The target is a bacterial four-helix bundle protein with the sequence MADKREFVLSKQLLRSGTSIGANIRESEHAQSKADFIHKLSISLKEANETEYWLDLLYETNYLTDEEFLNVKNKNIEILKLLTSIINTSKNK

The starting design is an 87-residue minibinder with the sequence DDDDDDDDIYRIFERLMKLWEGQLMREIARLIARILIRAIDSEDDETKEEALRFLKLILKVKRQLEDDDDDDDDDDDDDRRRRRRRQ

The site is a largely helical face of the target, along which the binder lays its long first helix. At one end lies a hydrophobic patch formed by the target's Ile24, Phe36, Ile78, Leu81, Leu82 and Ile85. In the middle, its Gly17 and Gly21 leave the backbone exposed, with Lys74 and Glu77 on a neighboring helix. At the other end, its Phe7, Leu13 and Leu14 lie among the polar Glu6, Ser10 and Lys11, and here the binder's second helix also makes contact. All structures are predicted, and every binding outcome is computed from them rather than measured. Each variant is built on, and compared with, the best design so far, called the current lead.

Modeling suggests that Met25Pro greatly loosens binding relative to the starting design. The binder's Met25 sits in the first helix and rests against the target's Gly17 and Thr18. With proline there, no reliable pose is obtained, so new contacts cannot be described. Proline lacks a backbone amide hydrogen and tends to kink helices, and it probably disrupts the one that carries most of the interface. The starting design remains the lead.

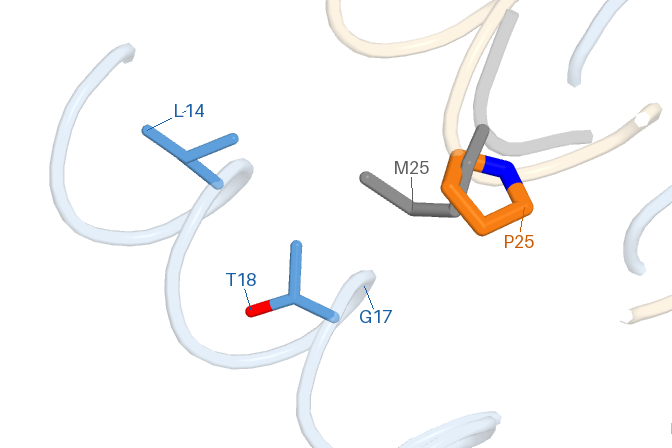
Met25Pro near the target's Leu14, Gly17 and Thr18, with the old side chain in gray, the new one in orange and target residues in blue. Throughout, dashed lines are the polar contacts of just the one model drawn; the description keeps to bonds found in a majority of the models.

As far as predicted binding goes, Arg15Trp is neutral. Arg15, in the binder's first helix, forms a salt bridge with the target's Glu77 and lies against Leu81. Tryptophan keeps only the Leu81 contact, and the binder's Leu19 also loses touch with Glu77. The salt bridge may contribute little, or the larger nonpolar surface may offset its loss. Arginine is kept.

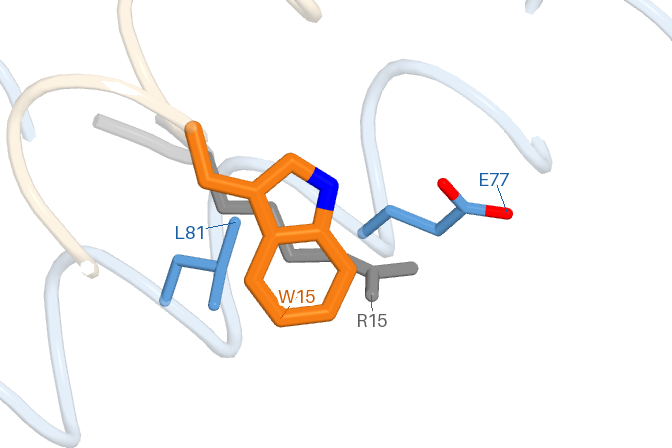
Arg15Trp beside the target's Glu77 and Leu81.

In this binder, Met25Leu is not expected to alter binding appreciably. Leucine still touches the target's Thr18 but no longer reaches Gly17, and the binder's Glu27 loses contact with the target's Val71. Since leucine suits a helix, this supports the inference that proline fails by disturbing the backbone, not by removing methionine. The substitution is not adopted.

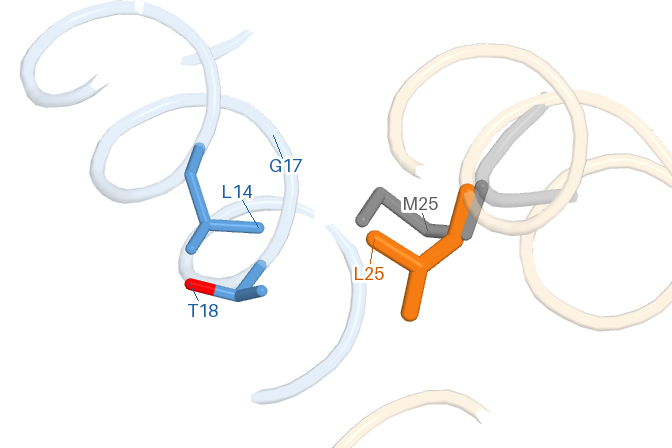
Met25Leu near the target's Leu14, Gly17 and Thr18.

The modeled complex suggests that Trp20Tyr tightens binding. The binder's Trp20 faces the middle of the site, hydrogen-bonding to the backbone of the target's Gly17 and contacting Thr18, Ile20, Gly21 and Ile78. Tyrosine gives up Thr18 and Ile78, but lies against Gly17, Ile20 and Gly21 and hydrogen-bonds to the backbone of both glycines. Glycine has no side chain to shield the main chain, so a flat ring with a hydroxyl can plausibly settle close and engage it. This variant becomes the current lead.

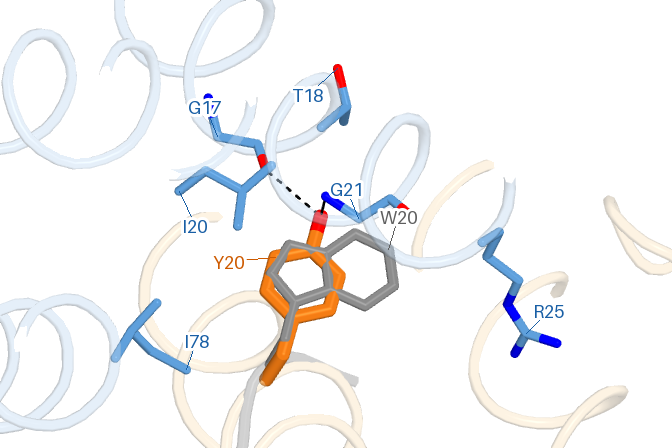
Trp20Tyr among the target's Gly17, Thr18, Ile20, Gly21 and Ile78.

For binding to the target, Tyr20Phe/Ser42Glu is predicted to be detrimental. Phenylalanine covers the same target residues as tyrosine but cannot hydrogen-bond to Gly17 or Gly21, and the binder's Ile58 also parts from the target's Leu14. Position 42, in a binder loop, makes no lasting contact as either serine or glutamate. The missing hydroxyl is therefore the likelier cause, although the pairing prevents a firm assignment. Neither substitution is kept.

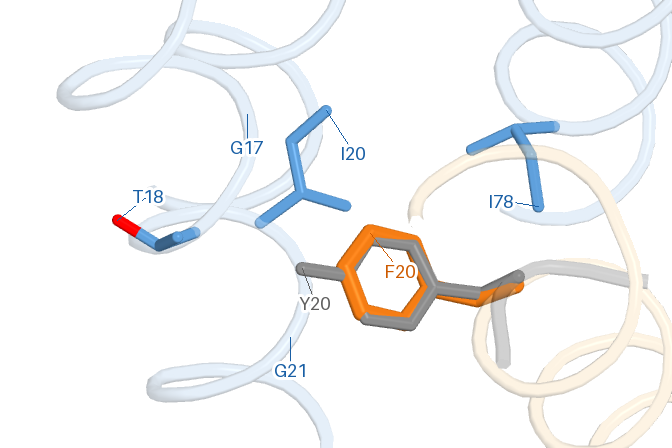
Tyr20Phe facing the target's Gly17, Ile20 and Gly21.

Phe13Met/Asp68Met leaves this binder's computed affinity essentially unchanged. Phe13, in the first helix, contacts the target's Ile24, Glu28, Phe36 and Ile85, whereas methionine keeps the last two and reaches Leu40. In a binder loop, Asp68 forms a salt bridge with the target's Arg25, which methionine replaces with simple packing. The hydrophobic patch seems to accept a flexible nonpolar side chain, though opposing effects of the two substitutions could cancel. The lead stands.

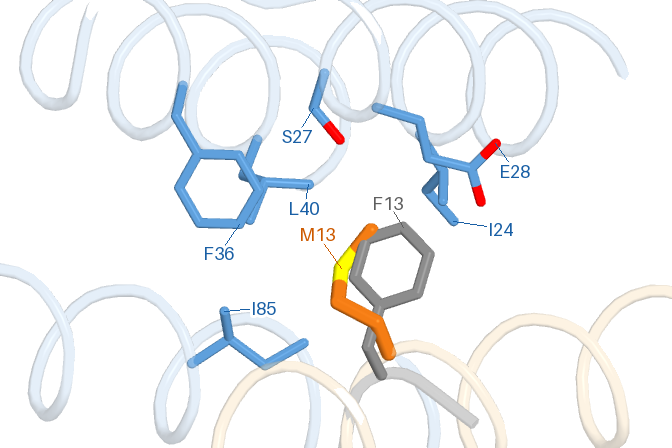
Phe13Met near the target's Ile24, Glu28, Phe36, Leu40 and Ile85.

The model indicates that Ile35Ser strengthens binding relative to the current lead. Ile35, late in the binder's first helix, presents a nonpolar side chain to the target's charged Glu6. Serine retains that contact and adds a hydrogen bond to the target's Ser10. Nearby packing rearranges: the binder's Ile28 gains the target's Leu14, and its Ile32 exchanges Leu13 for Lys11. A small hydroxyl side chain appears better matched to this polar spot, and Ser35 joins Tyr20 in the lead.

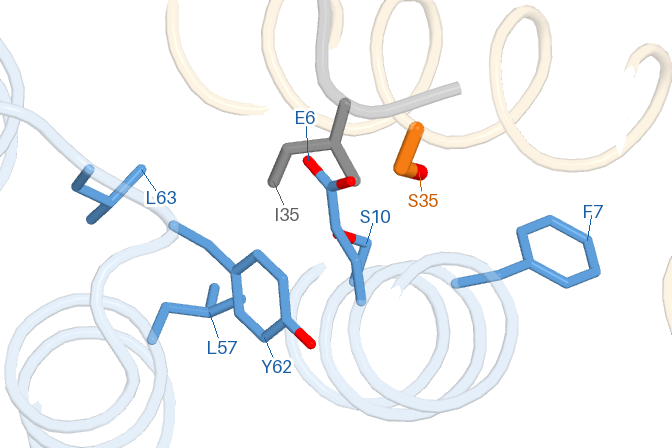
Ile35Ser beside the target's Glu6, Phe7 and Ser10.

In terms of predicted binding, Phe54Leu is neutral. Phe54, in the binder's second helix, rests on the target's Phe7, Lys11 and Leu14, and the smaller leucine loses Leu14. Elsewhere, the binder's Ile28 also leaves Leu14 and its Arg34 loses a salt bridge to Glu6, while its Glu27 gains a hydrogen bond to Asn70 and its Leu24 reaches Ile78. These changes may roughly balance. Phenylalanine stays.

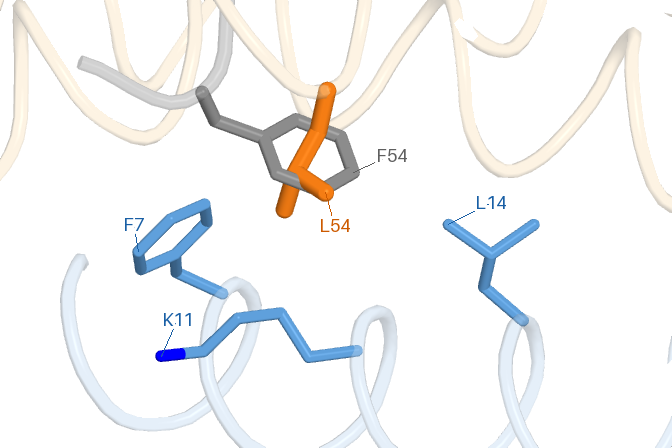
Phe54Leu against the target's Phe7, Lys11 and Leu14.

In this binder, Asp2Gly has no clear effect on modeled binding. Asp2, in the binder's N-terminal loop, only grazes the target's Lys92, and glycine makes no persistent contact. So peripheral a side chain probably has little to contribute, and the substitution is not carried forward.

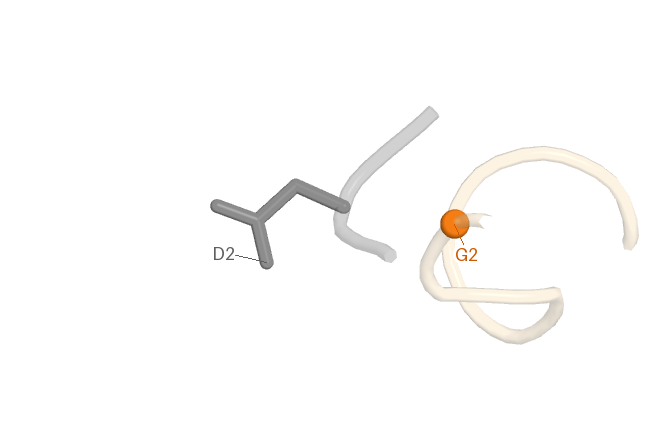
Asp2Gly, with the old binder superimposed on the new pose and no target residue close enough to draw.

The predicted complex suggests that Leu16Phe/Leu36Met loosens binding markedly. The binder's Leu16 sits in the heart of the hydrophobic patch, against the target's Ile24, Ile78, Leu81, Leu82 and Ile85. Phenylalanine reaches Ile20 but loses Ile85, and the binder's neighboring Arg15 comes away from Leu81. At the other end of the helix, Met36 keeps the contact that Leu36 makes with the target's Phe7 and adds Ser10. A rigid ring may be too bulky for a space that leucine already fills, but the methionine could share the blame. Both leucines are retained.

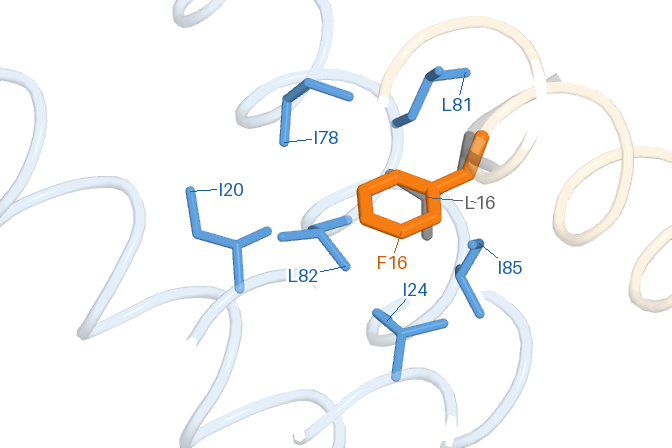
Leu16Phe among the target's Ile20, Ile24, Ile78, Leu81, Leu82 and Ile85.

As far as computed affinity goes, Ile9Val makes little difference. Ile9, early in the binder's first helix, touches the target's Phe36, Thr88 and Ser89, and the shorter valine loses only Ser89. The rim of the patch apparently tolerates modest trimming. The lead is unchanged.

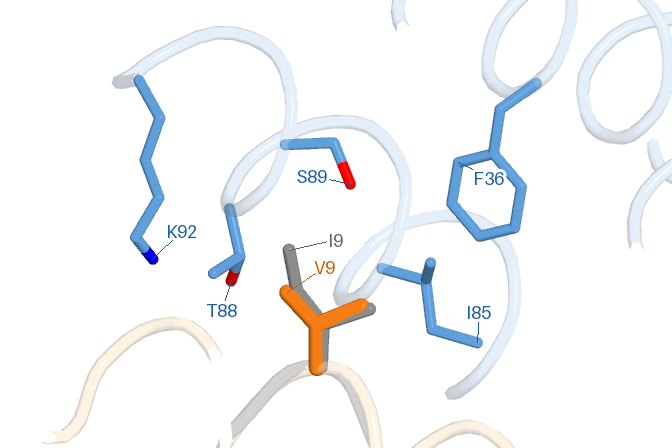
Ile9Val near the target's Phe36, Thr88 and Ser89.

Ser35Trp is predicted to reduce binding in this design. Tryptophan lies against the target's Glu6 and Phe7 but forfeits the hydrogen bond to Ser10. The binder's Ile32 loses the target's Ser10 and Lys11, and its Ile28 loses Leu14, although its Leu31 gains Glu67 and Val71. With both isoleucine and tryptophan faring worse than serine, position 35 seems to favor a small polar side chain over hydrophobic bulk. Serine is kept.

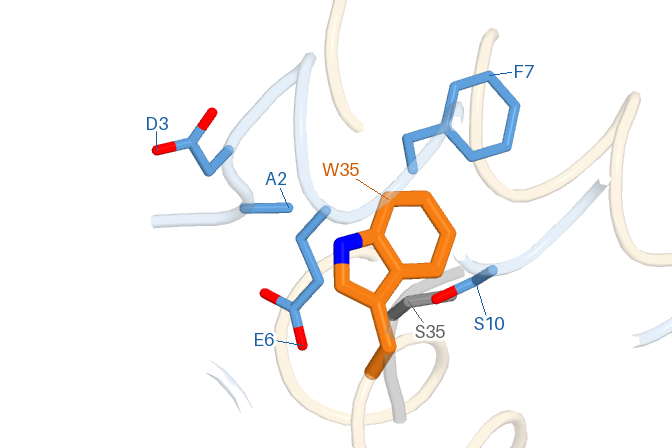
Ser35Trp beside the target's Glu6, Phe7 and Ser10.

Modeling suggests that Leu16Ala weakens binding compared with the current lead. Of the hydrophobic target residues that leucine touches, alanine reaches only Leu81, and the binder's Tyr20 also loses its hydrogen bond to the Gly21 backbone. Alanine favors helices, so lost packing is a likelier explanation than a damaged fold. Together with the phenylalanine variant, this points to a space suited to leucine's size, and Leu16 stays.

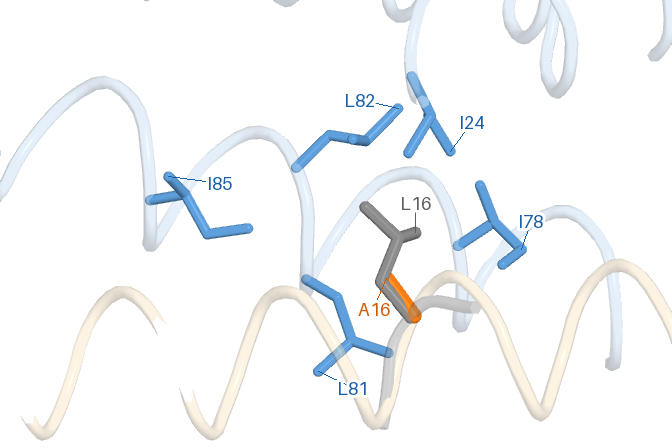
Leu16Ala facing the target's Ile24, Ile78, Leu81, Leu82 and Ile85.

Where predicted binding is concerned, Gln23Asn/Leu31Gln is neutral. Both positions lie in the binder's first helix. Asn23 touches the target's Lys74, as Gln23 does. Leu31 contacts the target's Leu63, whereas glutamine hydrogen-bonds to Glu6 and Ser10 and rests on Leu13. The new hydrogen bonds bring no net gain, perhaps because they only repay the cost of removing polar groups from water. Neither substitution is adopted.

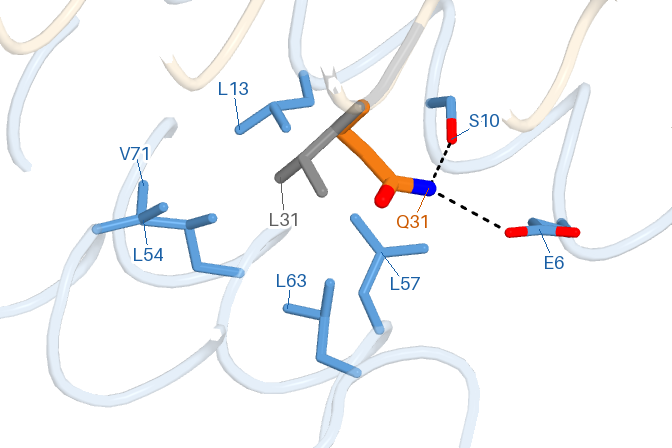
Leu31Gln near the target's Glu6, Ser10, Leu13 and Leu63.

In this binder, Gln23Glu/Leu31Asn is predicted to boost binding. Glu23 keeps the contact with the target's Lys74 and adds a salt bridge to it, and the binder's Glu27, a helical turn away, now pairs with that lysine too. Asn31 leaves the target's Leu63, hydrogen-bonds to Ser10 and rests on Leu13. Because Gln31 makes similar contacts in a neutral variant, the charge pairing is an attractive explanation, but the shorter asparagine may also fit better and neither substitution is tested alone. Both enter the lead.

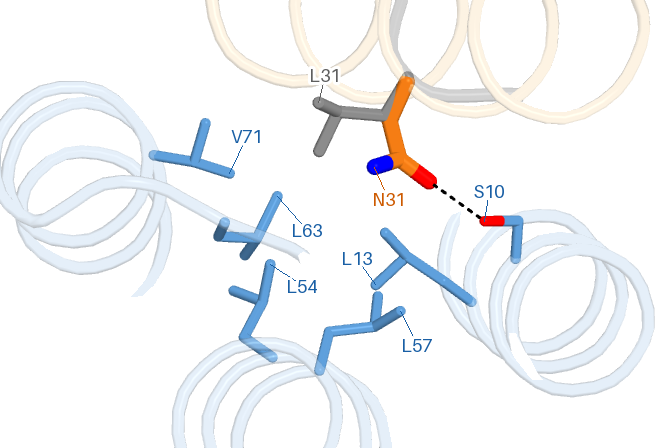
Leu31Asn near the target's Ser10, Leu13 and Leu63.

The modeled complex suggests that Phe54Leu, applied to this new lead, greatly loosens binding. Leucine touches the target's Phe7 and Lys11 just as phenylalanine does, so its own contacts do not explain the result. Elsewhere, the binder's Tyr20 no longer packs against the target's Gly17, its Glu27 loses the salt bridge to Lys74 and its Ile28 leaves Leu14, despite some new contacts by its Leu24 and Asn31. The ring may help hold the first helix in position. The same substitution is neutral before Glu23 and Asn31 are introduced, which shows that predicted tolerance can depend on the rest of the sequence. Phe54 is retained.

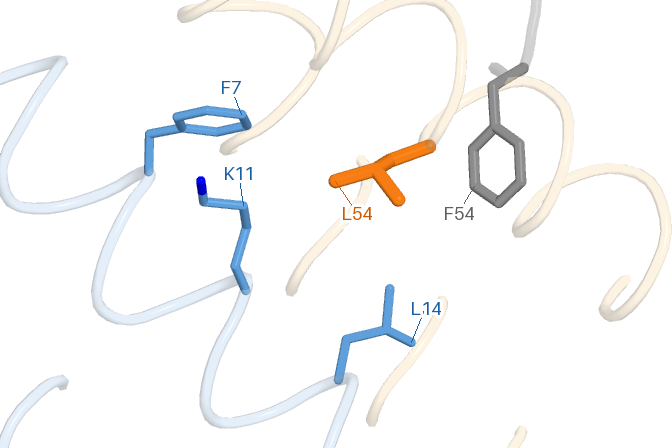
Phe54Leu near the target's Phe7, Lys11 and Leu14, with the old binder superimposed on the new pose.

The best design overall carries Trp20Tyr/Gln23Glu/Leu31Asn/Ile35Ser. Its interface is confidently modeled, and it is predicted to bind far better than the starting design. Its sequence is DDDDDDDDIYRIFERLMKLYEGELMREIARNIARSLIRAIDSEDDETKEEALRFLKLILKVKRQLEDDDDDDDDDDDDDRRRRRRRQ

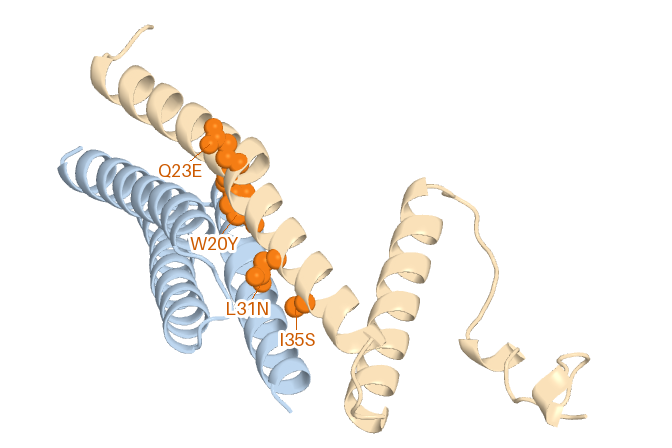
The whole final complex, with the target in pale blue, the binder in pale orange and side chains that differ from the start as orange spheres.

Against this target, the predictions favor an unbroken helix that matches each region of the site in turn. The hydrophobic patch is best served by leucine at binder position 16, with nonpolar support at positions 9 and 13, where there appears to be more latitude. The exposed backbone at the target's Gly17 and Gly21 favors a ring that can hydrogen-bond, best supplied by tyrosine at position 20. Around the target's Ser10, the models prefer compact polar side chains: serine at 35 and, as a pair with glutamate at 23 facing the target's Lys74, asparagine at 31. With that pair in place, they favor keeping phenylalanine at 54 against the target's Phe7 and Lys11. They disfavor proline within the binding helix, hydrophobic bulk at 35 and alanine at 16, and, on less direct evidence, an aromatic ring at 16 or loss of the hydroxyl at 20.